Interviewer: The target is a bacterial DUF86 domain-containing protein, or possibly one domain of it: MTNKFILENKISSIKKYLKILDDYKDLSREKITNDVNTKGAVERYLYLATQATIDLAEAIISYKNYRKPATFSESFTILAEEKIIDKILEEKLTKMVGFRNALAHGYEKIDYEVVYDSLQNGPKDIGGFINIVEDLYS

The starting binder is a nanobody: EVQLVESGGGLVQAGGSLRLSCAASGFTFSMGTMGWYRQAPGKQRVVVASIDSFGITNYPDSVKGRFTISRDNAKNTVYLQMNSLKPEDTAVYYCAKISHRPPRYFHWGQGTQVTVSS

A model of the two together, with the target as the first chain:
Amino acid sequence: MTNKFILENKISSIKKYLKILDDYKDLSREKITNDVNTKGAVERYLYLATQATIDLAEAIISYKNYRKPATFSESFTILAEEKIIDKILEEKLTKMVGFRNALAHGYEKIDYEVVYDSLQNGPKDIGGFINIVEDLYS
Amino acid sequence: EVQLVESGGGLVQAGGSLRLSCAASGFTFSMGTMGWYRQAPGKQRVVVASIDSFGITNYPDSVKGRFTISRDNAKNTVYLQMNSLKPEDTAVYYCAKISHRPPRYFHWGQGTQVTVSS
Repeated sequence: MTNKFILENKISSIKKYLKILDDYKDLSREKITNDVNTKGAVERYLYLATQATIDLAEAIISYKNYRKPATFSESFTILAEEKIIDKILEEKLTKMVGFRNALAHGYEKIDYEVVYDSLQNGPKDIGGFINIVEDLYS
Repeated sequence: EVQLVESGGGLVQAGGSLRLSCAASGFTFSMGTMGWYRQAPGKQRVVVASIDSFGITNYPDSVKGRFTISRDNAKNTVYLQMNSLKPEDTAVYYCAKISHRPPRYFHWGQGTQVTVSS
């Protein structure tokens, strides 16, 4: 498989998750708080979208032979160093990694406000990243 | 190389409609952000519609509700449906492939003339 083909498949997966999340974007904070199935779906698809975005960033780093990241969030630091993304987007994507890590660990309940805020902002930030990657490889 | 070829321009009476088409090649069309721009004589080229790879569209207030951009990724084609045309819509209309990375850059078509008579 070509590097472009691998990146296209990763982008397609991210777009699928973002489309699903778009169905939830207009839900009230109360609906997310009070409906365990809705909260679970939102959390799951935010997790999947963020993980797939990390995987895309790692694929780009590997394809470009950039330095190897030590953590998931360092992948976005490397892309900012290489001028693929700006510092503002790096910081936003790093916050999403923090949220994804909280979901993956499962040690404490995640505040409903954090889930709501991630739903409102995370998809936009990931979508912006995808647009940039598409510019590079279109 | 990126190539964009517009068609569908012409002369139309005020209140009428036109549909512009832009055939694209030389890039992965489904990944591109596409737009329509127009330039009236002596004026700057300005955006009238854009559509990204997610299908998210944007319009300036001057055409919102009258113009609709769409894309057909299977045909590598972007469209501009223009309804309720006014004489002030008279311009050369350009298809564009638009970058998201700074500095913003464009690939342009050759343009198609739209003339709206009263």

Where does it sit?

Designer: On a mostly helical surface, including target Lys15 and the stretch from Gly127 to Ser138. All structures and outcomes here are predicted, not measured. Numbering is sequential along each chain, with no antibody scheme.

Interviewer: Take the binder substitutions p.Ser99Ile and p.Arg101Ala, in CDR3. Ser99 grazes target Asp135. Arg101 lies against target Ile132 and Leu136, and hydrogen-bonds to the target's Lys83 backbone and, through its own backbone, Asp135. Is binding up, down or flat?

Designer: Predicted far down, with no reliable pose. Alanine probably lacks arginine's reach, though isoleucine may contribute too.

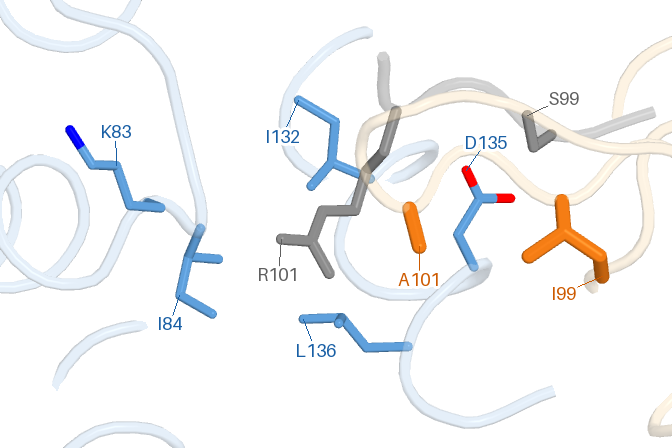
Binder p.Ser99Ile and p.Arg101Ala are overlaid on the earlier pose, old side chains gray and new orange, with target residues including Lys83 and Asp135 blue. In every panel, a dashed line is a polar contact in that particular model; some don't hold up in repeat predictions, and the text doesn't count them.

Interviewer: Phe54, in CDR2, rests against target Lys15, Leu18, Gly127 and Ile130. Is binding impaired by p.Phe54Leu with p.Arg101Ala?

Designer: Yes, severely, in the prediction. No convincing complex forms, perhaps because two contacting side chains shrink together.

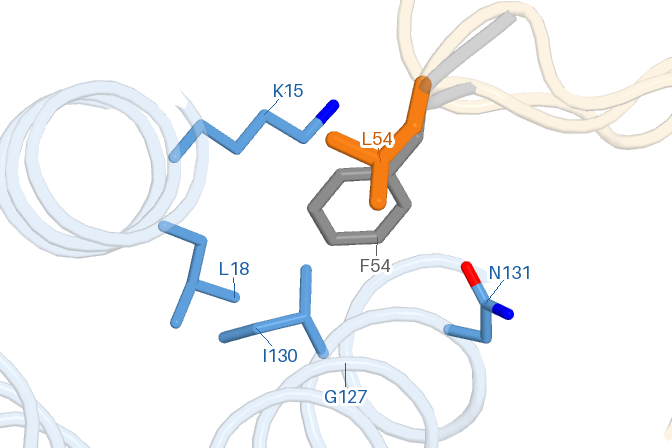
Binder p.Phe54Leu is overlaid on the earlier pose near target Lys15 and Ile130.

Interviewer: Would pairing p.Phe54Leu with p.Ser99Ile, at those same contacts, mature affinity?

Designer: No, predicted affinity erodes sharply. The placement is uncertain even with Arg101 intact, and I can't separate the two effects.

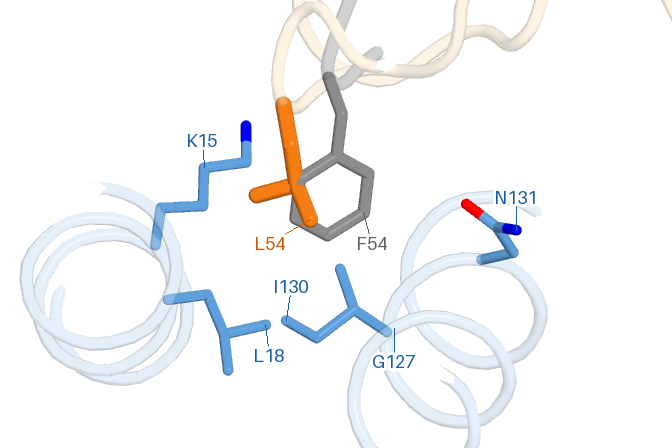
Binder p.Phe54Leu appears beside target Leu18 and Gly127.

Interviewer: Ser30, in CDR1, brushes target Lys15 and Glu134. Does p.Ser30Pro with p.Arg101Leu give the target a stronger partner?

Designer: No, a much weaker one is predicted, without a settled pose. Leucine cannot make arginine's side-chain hydrogen bond, and proline may distort CDR1.

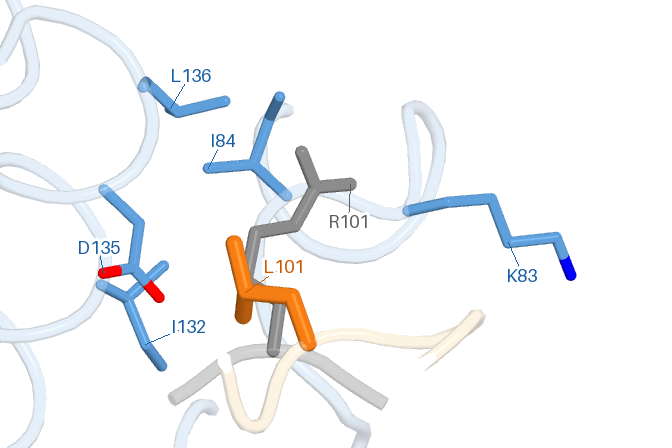
Binder p.Arg101Leu is overlaid on the earlier pose near target Lys83 and Leu136.

Interviewer: His100, in CDR3, contacts target Asn131 and Asp135, its backbone bonding to the latter. Up, down or flat after p.His100Ser with p.Phe54Leu?

Designer: Computed binding is far down, with no dependable placement. Serine may be too small to replace the ring's packing.

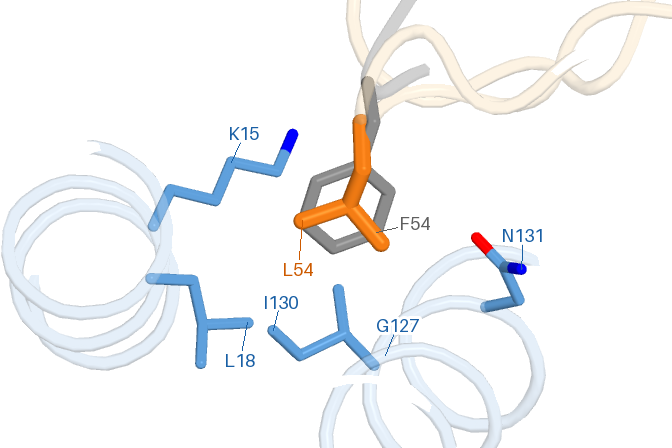
Binder p.Phe54Leu is shown with target Lys15 and Asn131.

Interviewer: Asp52 in CDR2 just reaches target Asn131, and Ile98 in CDR3 skims target Asp135. Do p.Asp52Ser and p.Ile98Thr impair binding?

Designer: Yes, heavily, as modelled, and no clear pose emerges. Such light contacts don't explain the loss.

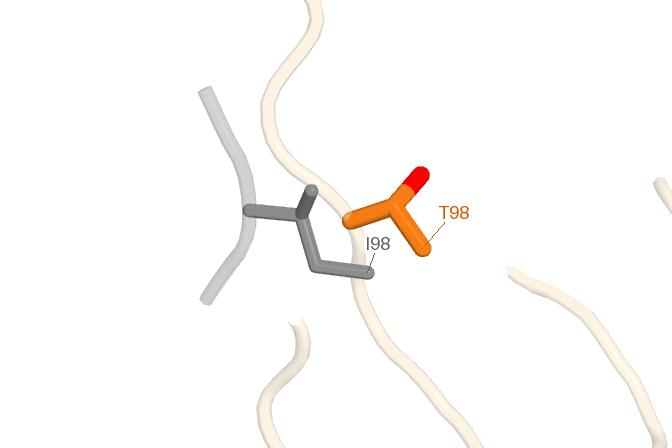
Binder p.Ile98Thr is shown with no target residue close enough to draw.

Interviewer: Ile56, in CDR2, has no consistent target contact. Would p.Ile56Thr with p.Phe54Leu count as affinity-maturing?

Designer: Yes, predicted affinity matures, and this variant becomes the working design. Leu54 keeps target Lys15 and Gly127. Binder Asp52 now packs against and hydrogen-bonds to target Asn131, while binder Lys97 loses its bond to target Ser138. CDR2 may be seating better. Leucine's earlier partner substitutions probably drive those losses, unless Thr56 compensates for it here.

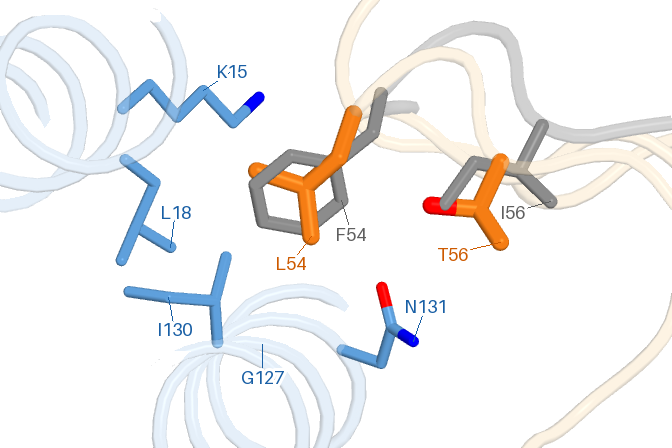
Binder p.Phe54Leu and p.Ile56Thr are shown with target Lys15, Gly127 and Asn131.

Interviewer: With Asp52 holding target Asn131, and Arg101 now also leaning on target Asp135, do p.Asp52Asn and p.Arg101Pro make a stronger partner?

Designer: No, a far weaker one by prediction, with no trustworthy pose. Proline lacks both arginine's reach and a backbone amide hydrogen, so it could disrupt both hydrogen bonds there.

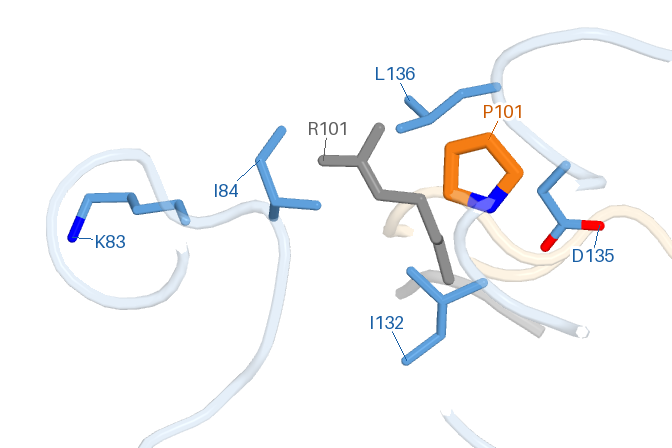
Binder p.Arg101Pro is overlaid on the earlier pose near target Lys83 and Asp135.

Interviewer: His100 and Arg101 both grip target Asp135. Which way does binding go after p.His100Asp and p.Arg101Glu?

Designer: Steeply down in the prediction, with the docking unresolved. That aspartate plausibly repels the new carboxylates.

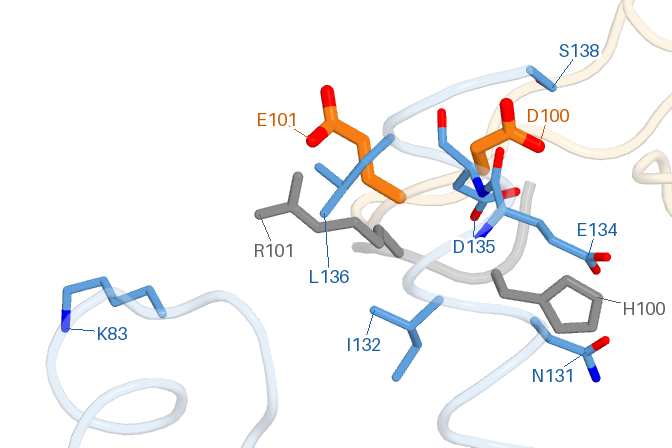
Binder p.His100Asp and p.Arg101Glu are overlaid on the earlier pose around target Asp135.

Interviewer: Met31, in CDR1, touches target Glu134 and Ser138, while Leu54 meets target Lys15 and Gly127. Is binding impaired by p.Met31Tyr and p.Leu54Glu?

Designer: Yes, predicted binding is badly impaired, and the pose changes. Tyr31 takes over target Lys15, Leu18, Gly127 and Ile130, and Glu54 forms a salt bridge with target Lys124. These contacts apparently don't make up for the earlier arrangement.

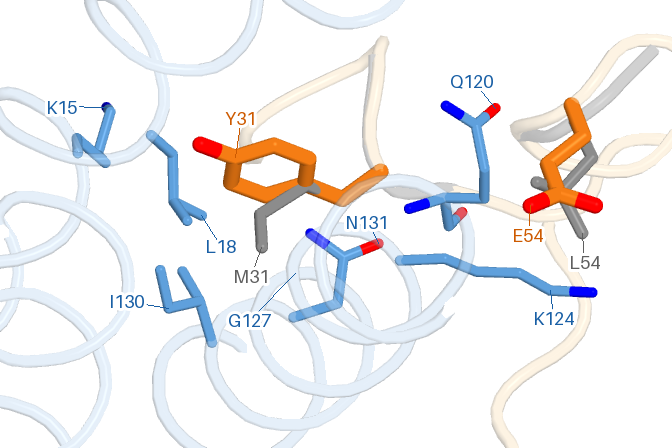
Binder p.Met31Tyr and p.Leu54Glu appear near target Lys15 and Lys124, with the old binder overlaid on the new pose.

Interviewer: Thr28 in CDR1 touches target Ser138, and Ser53 in CDR2 hydrogen-bonds to target Lys15 and Glu134. Would p.Thr28Ser with p.Ser53Tyr mature affinity?

Designer: No, expected affinity erodes greatly, leaving no credible pose. Tyrosine is probably too long to put its hydroxyl where serine's fits.

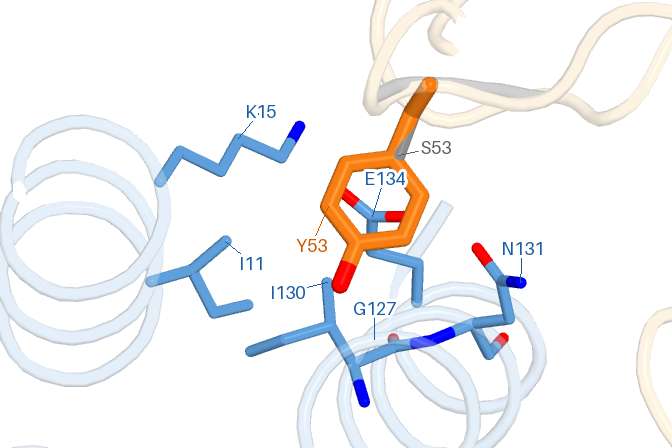
Binder p.Ser53Tyr is overlaid on the earlier pose near target Lys15 and Glu134.

Interviewer: Back at the pair holding target Asp135, do p.His100Trp and p.Arg101Tyr give a stronger partner?

Designer: No, the modelled partner is much weaker and has no definite placement. Larger rings may crowd the helix, and arginine's charge is gone.

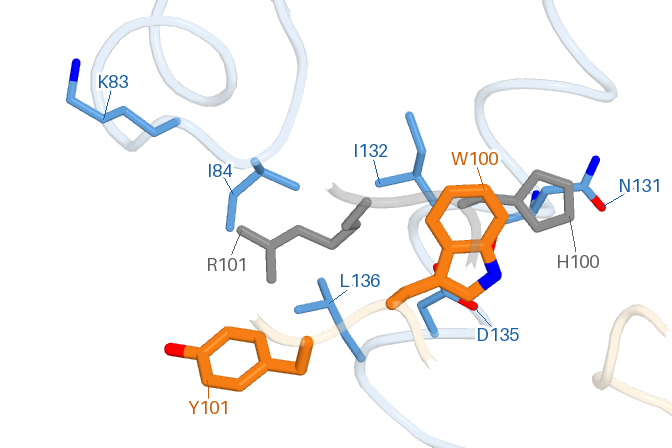
Binder p.His100Trp and p.Arg101Tyr are overlaid on the earlier pose near target Ile132 and Asp135.

Interviewer: Ser99 still grazes target Asp135, and His100 covers that residue and target Asn131. Up, down or flat after p.Ser99Trp and p.His100Asn?

Designer: Far down, as computed, with no reliable complex. Tryptophan's bulk or the loss of histidine's packing could be responsible.

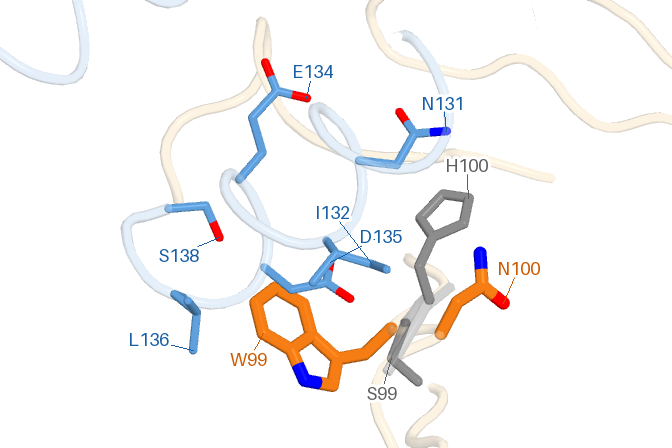
Binder p.Ser99Trp and p.His100Asn are overlaid on the earlier pose near target Asn131 and Asp135.

Interviewer: Neither Asn58 in CDR2 nor Tyr105 in CDR3 keeps a target contact. Do p.Asn58Lys and p.Tyr105Arg impair binding?

Designer: Not at all; predicted binding is enhanced, and both join the working design. Neither new residue touches the target consistently, so contacts don't explain it. Added positive charge might suit the acidic patch at target Glu134 and Asp135 from a distance.

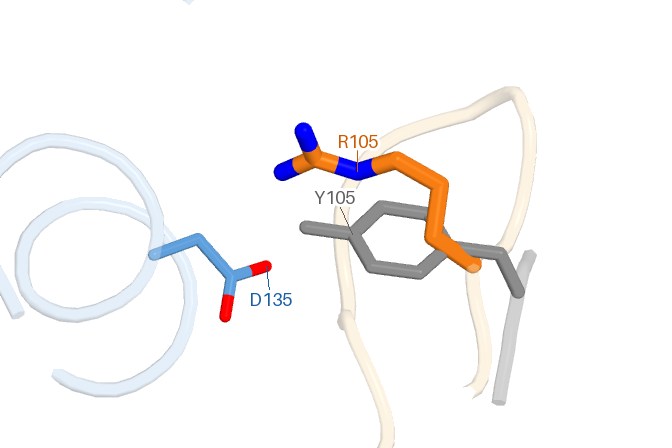
Binder p.Tyr105Arg is shown with target Asp135.

Interviewer: Phe27, in CDR1, makes no lasting contact, whereas Asp52 bonds to target Asn131. Are p.Phe27His and p.Asp52Gln affinity-maturing?

Designer: No, computed affinity falls steeply and the pose becomes uncertain. Glutamine may overshoot that asparagine, or losing phenylalanine may loosen CDR1.

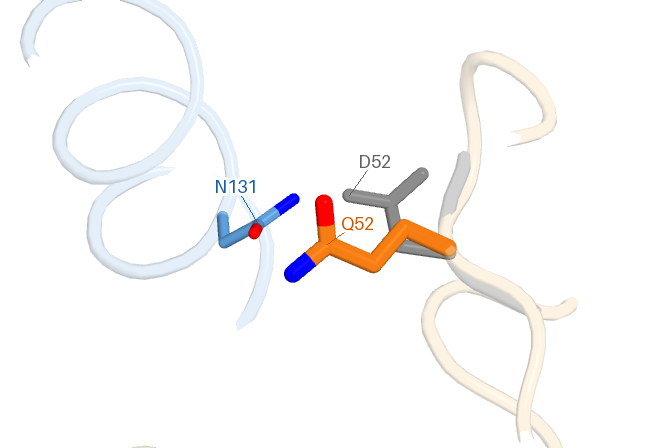
Binder p.Asp52Gln is overlaid on the earlier pose beside target Asn131.

Interviewer: Thr57, in CDR2, has no regular contact, and Ser99 only brushes target Asp135. Does p.Thr57Ile with p.Ser99Leu make a stronger partner?

Designer: Yes, a stronger one is predicted, and both are kept. Leu99 packs against target Asp135, while Ile57 stays off the interface. Binder Lys97 regains its bond to target Ser138, and binder Asp52 loses its packing against target Asn131 but keeps the hydrogen bond. Leucine may fill a gap, though its share of the gain isn't isolated.

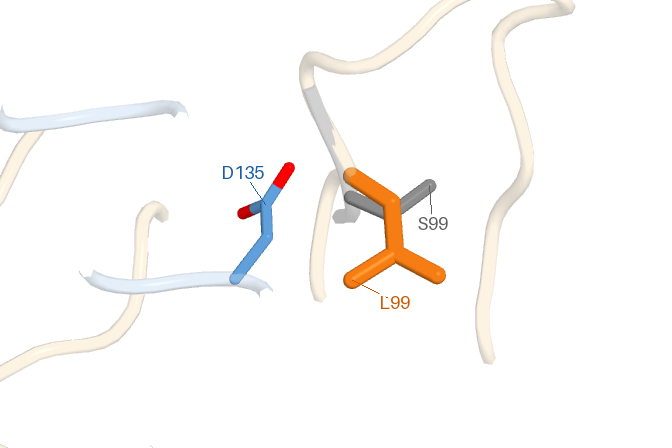
Binder p.Ser99Leu is shown beside target Asp135.

Interviewer: Which design is best overall?

Designer: That variant, carrying p.Phe54Leu, p.Ile56Thr, p.Thr57Ile, p.Asn58Lys, p.Ser99Leu and p.Tyr105Arg. It is predicted to bind far better than the start, with moderate confidence in its interface: EVQLVESGGGLVQAGGSLRLSCAASGFTFSMGTMGWYRQAPGKQRVVVASIDSLGTIKYPDSVKGRFTISRDNAKNTVYLQMNSLKPEDTAVYYCAKILHRPPRRFHWGQGTQVTVSS

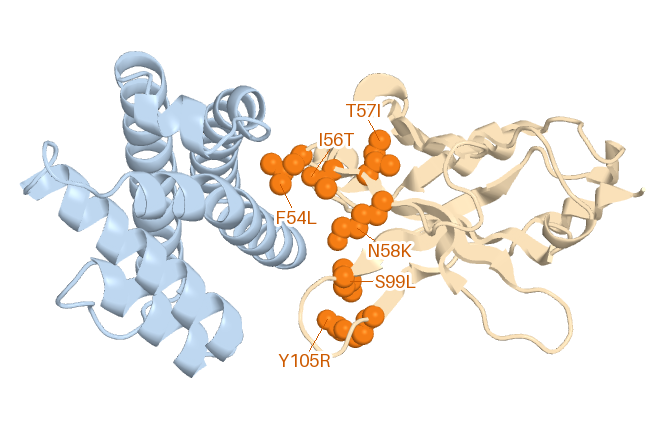
The final complex shows the target in pale blue, the binder in pale orange and the substituted side chains as orange spheres.

Interviewer: What does this target want from a binder?

Designer: The predictions favor a CDR3 whose backbone bonds to target Asp135, with histidine's compact ring at 100 and arginine's long, positive side chain at 101, crossing target Ile132 and Leu136 to Lys83. At binder 99 they favor leucine; isoleucine and tryptophan appear only in losing pairs.

In CDR2 they favor short polar side chains, Asp52 for target Asn131 and Ser53 for target Lys15 and Glu134, beside a hydrophobic residue at 54. Binder Thr28, Met31 and Lys97 cover the target's end around Ser138, and positive charge at binder 58 or 105 may help.

They disfavor replacing binder His100 or Arg101, putting bulk at 53, or combining tyrosine at 31 with glutamate at 54. Every variant changes two residues, so each single-position preference remains an inference.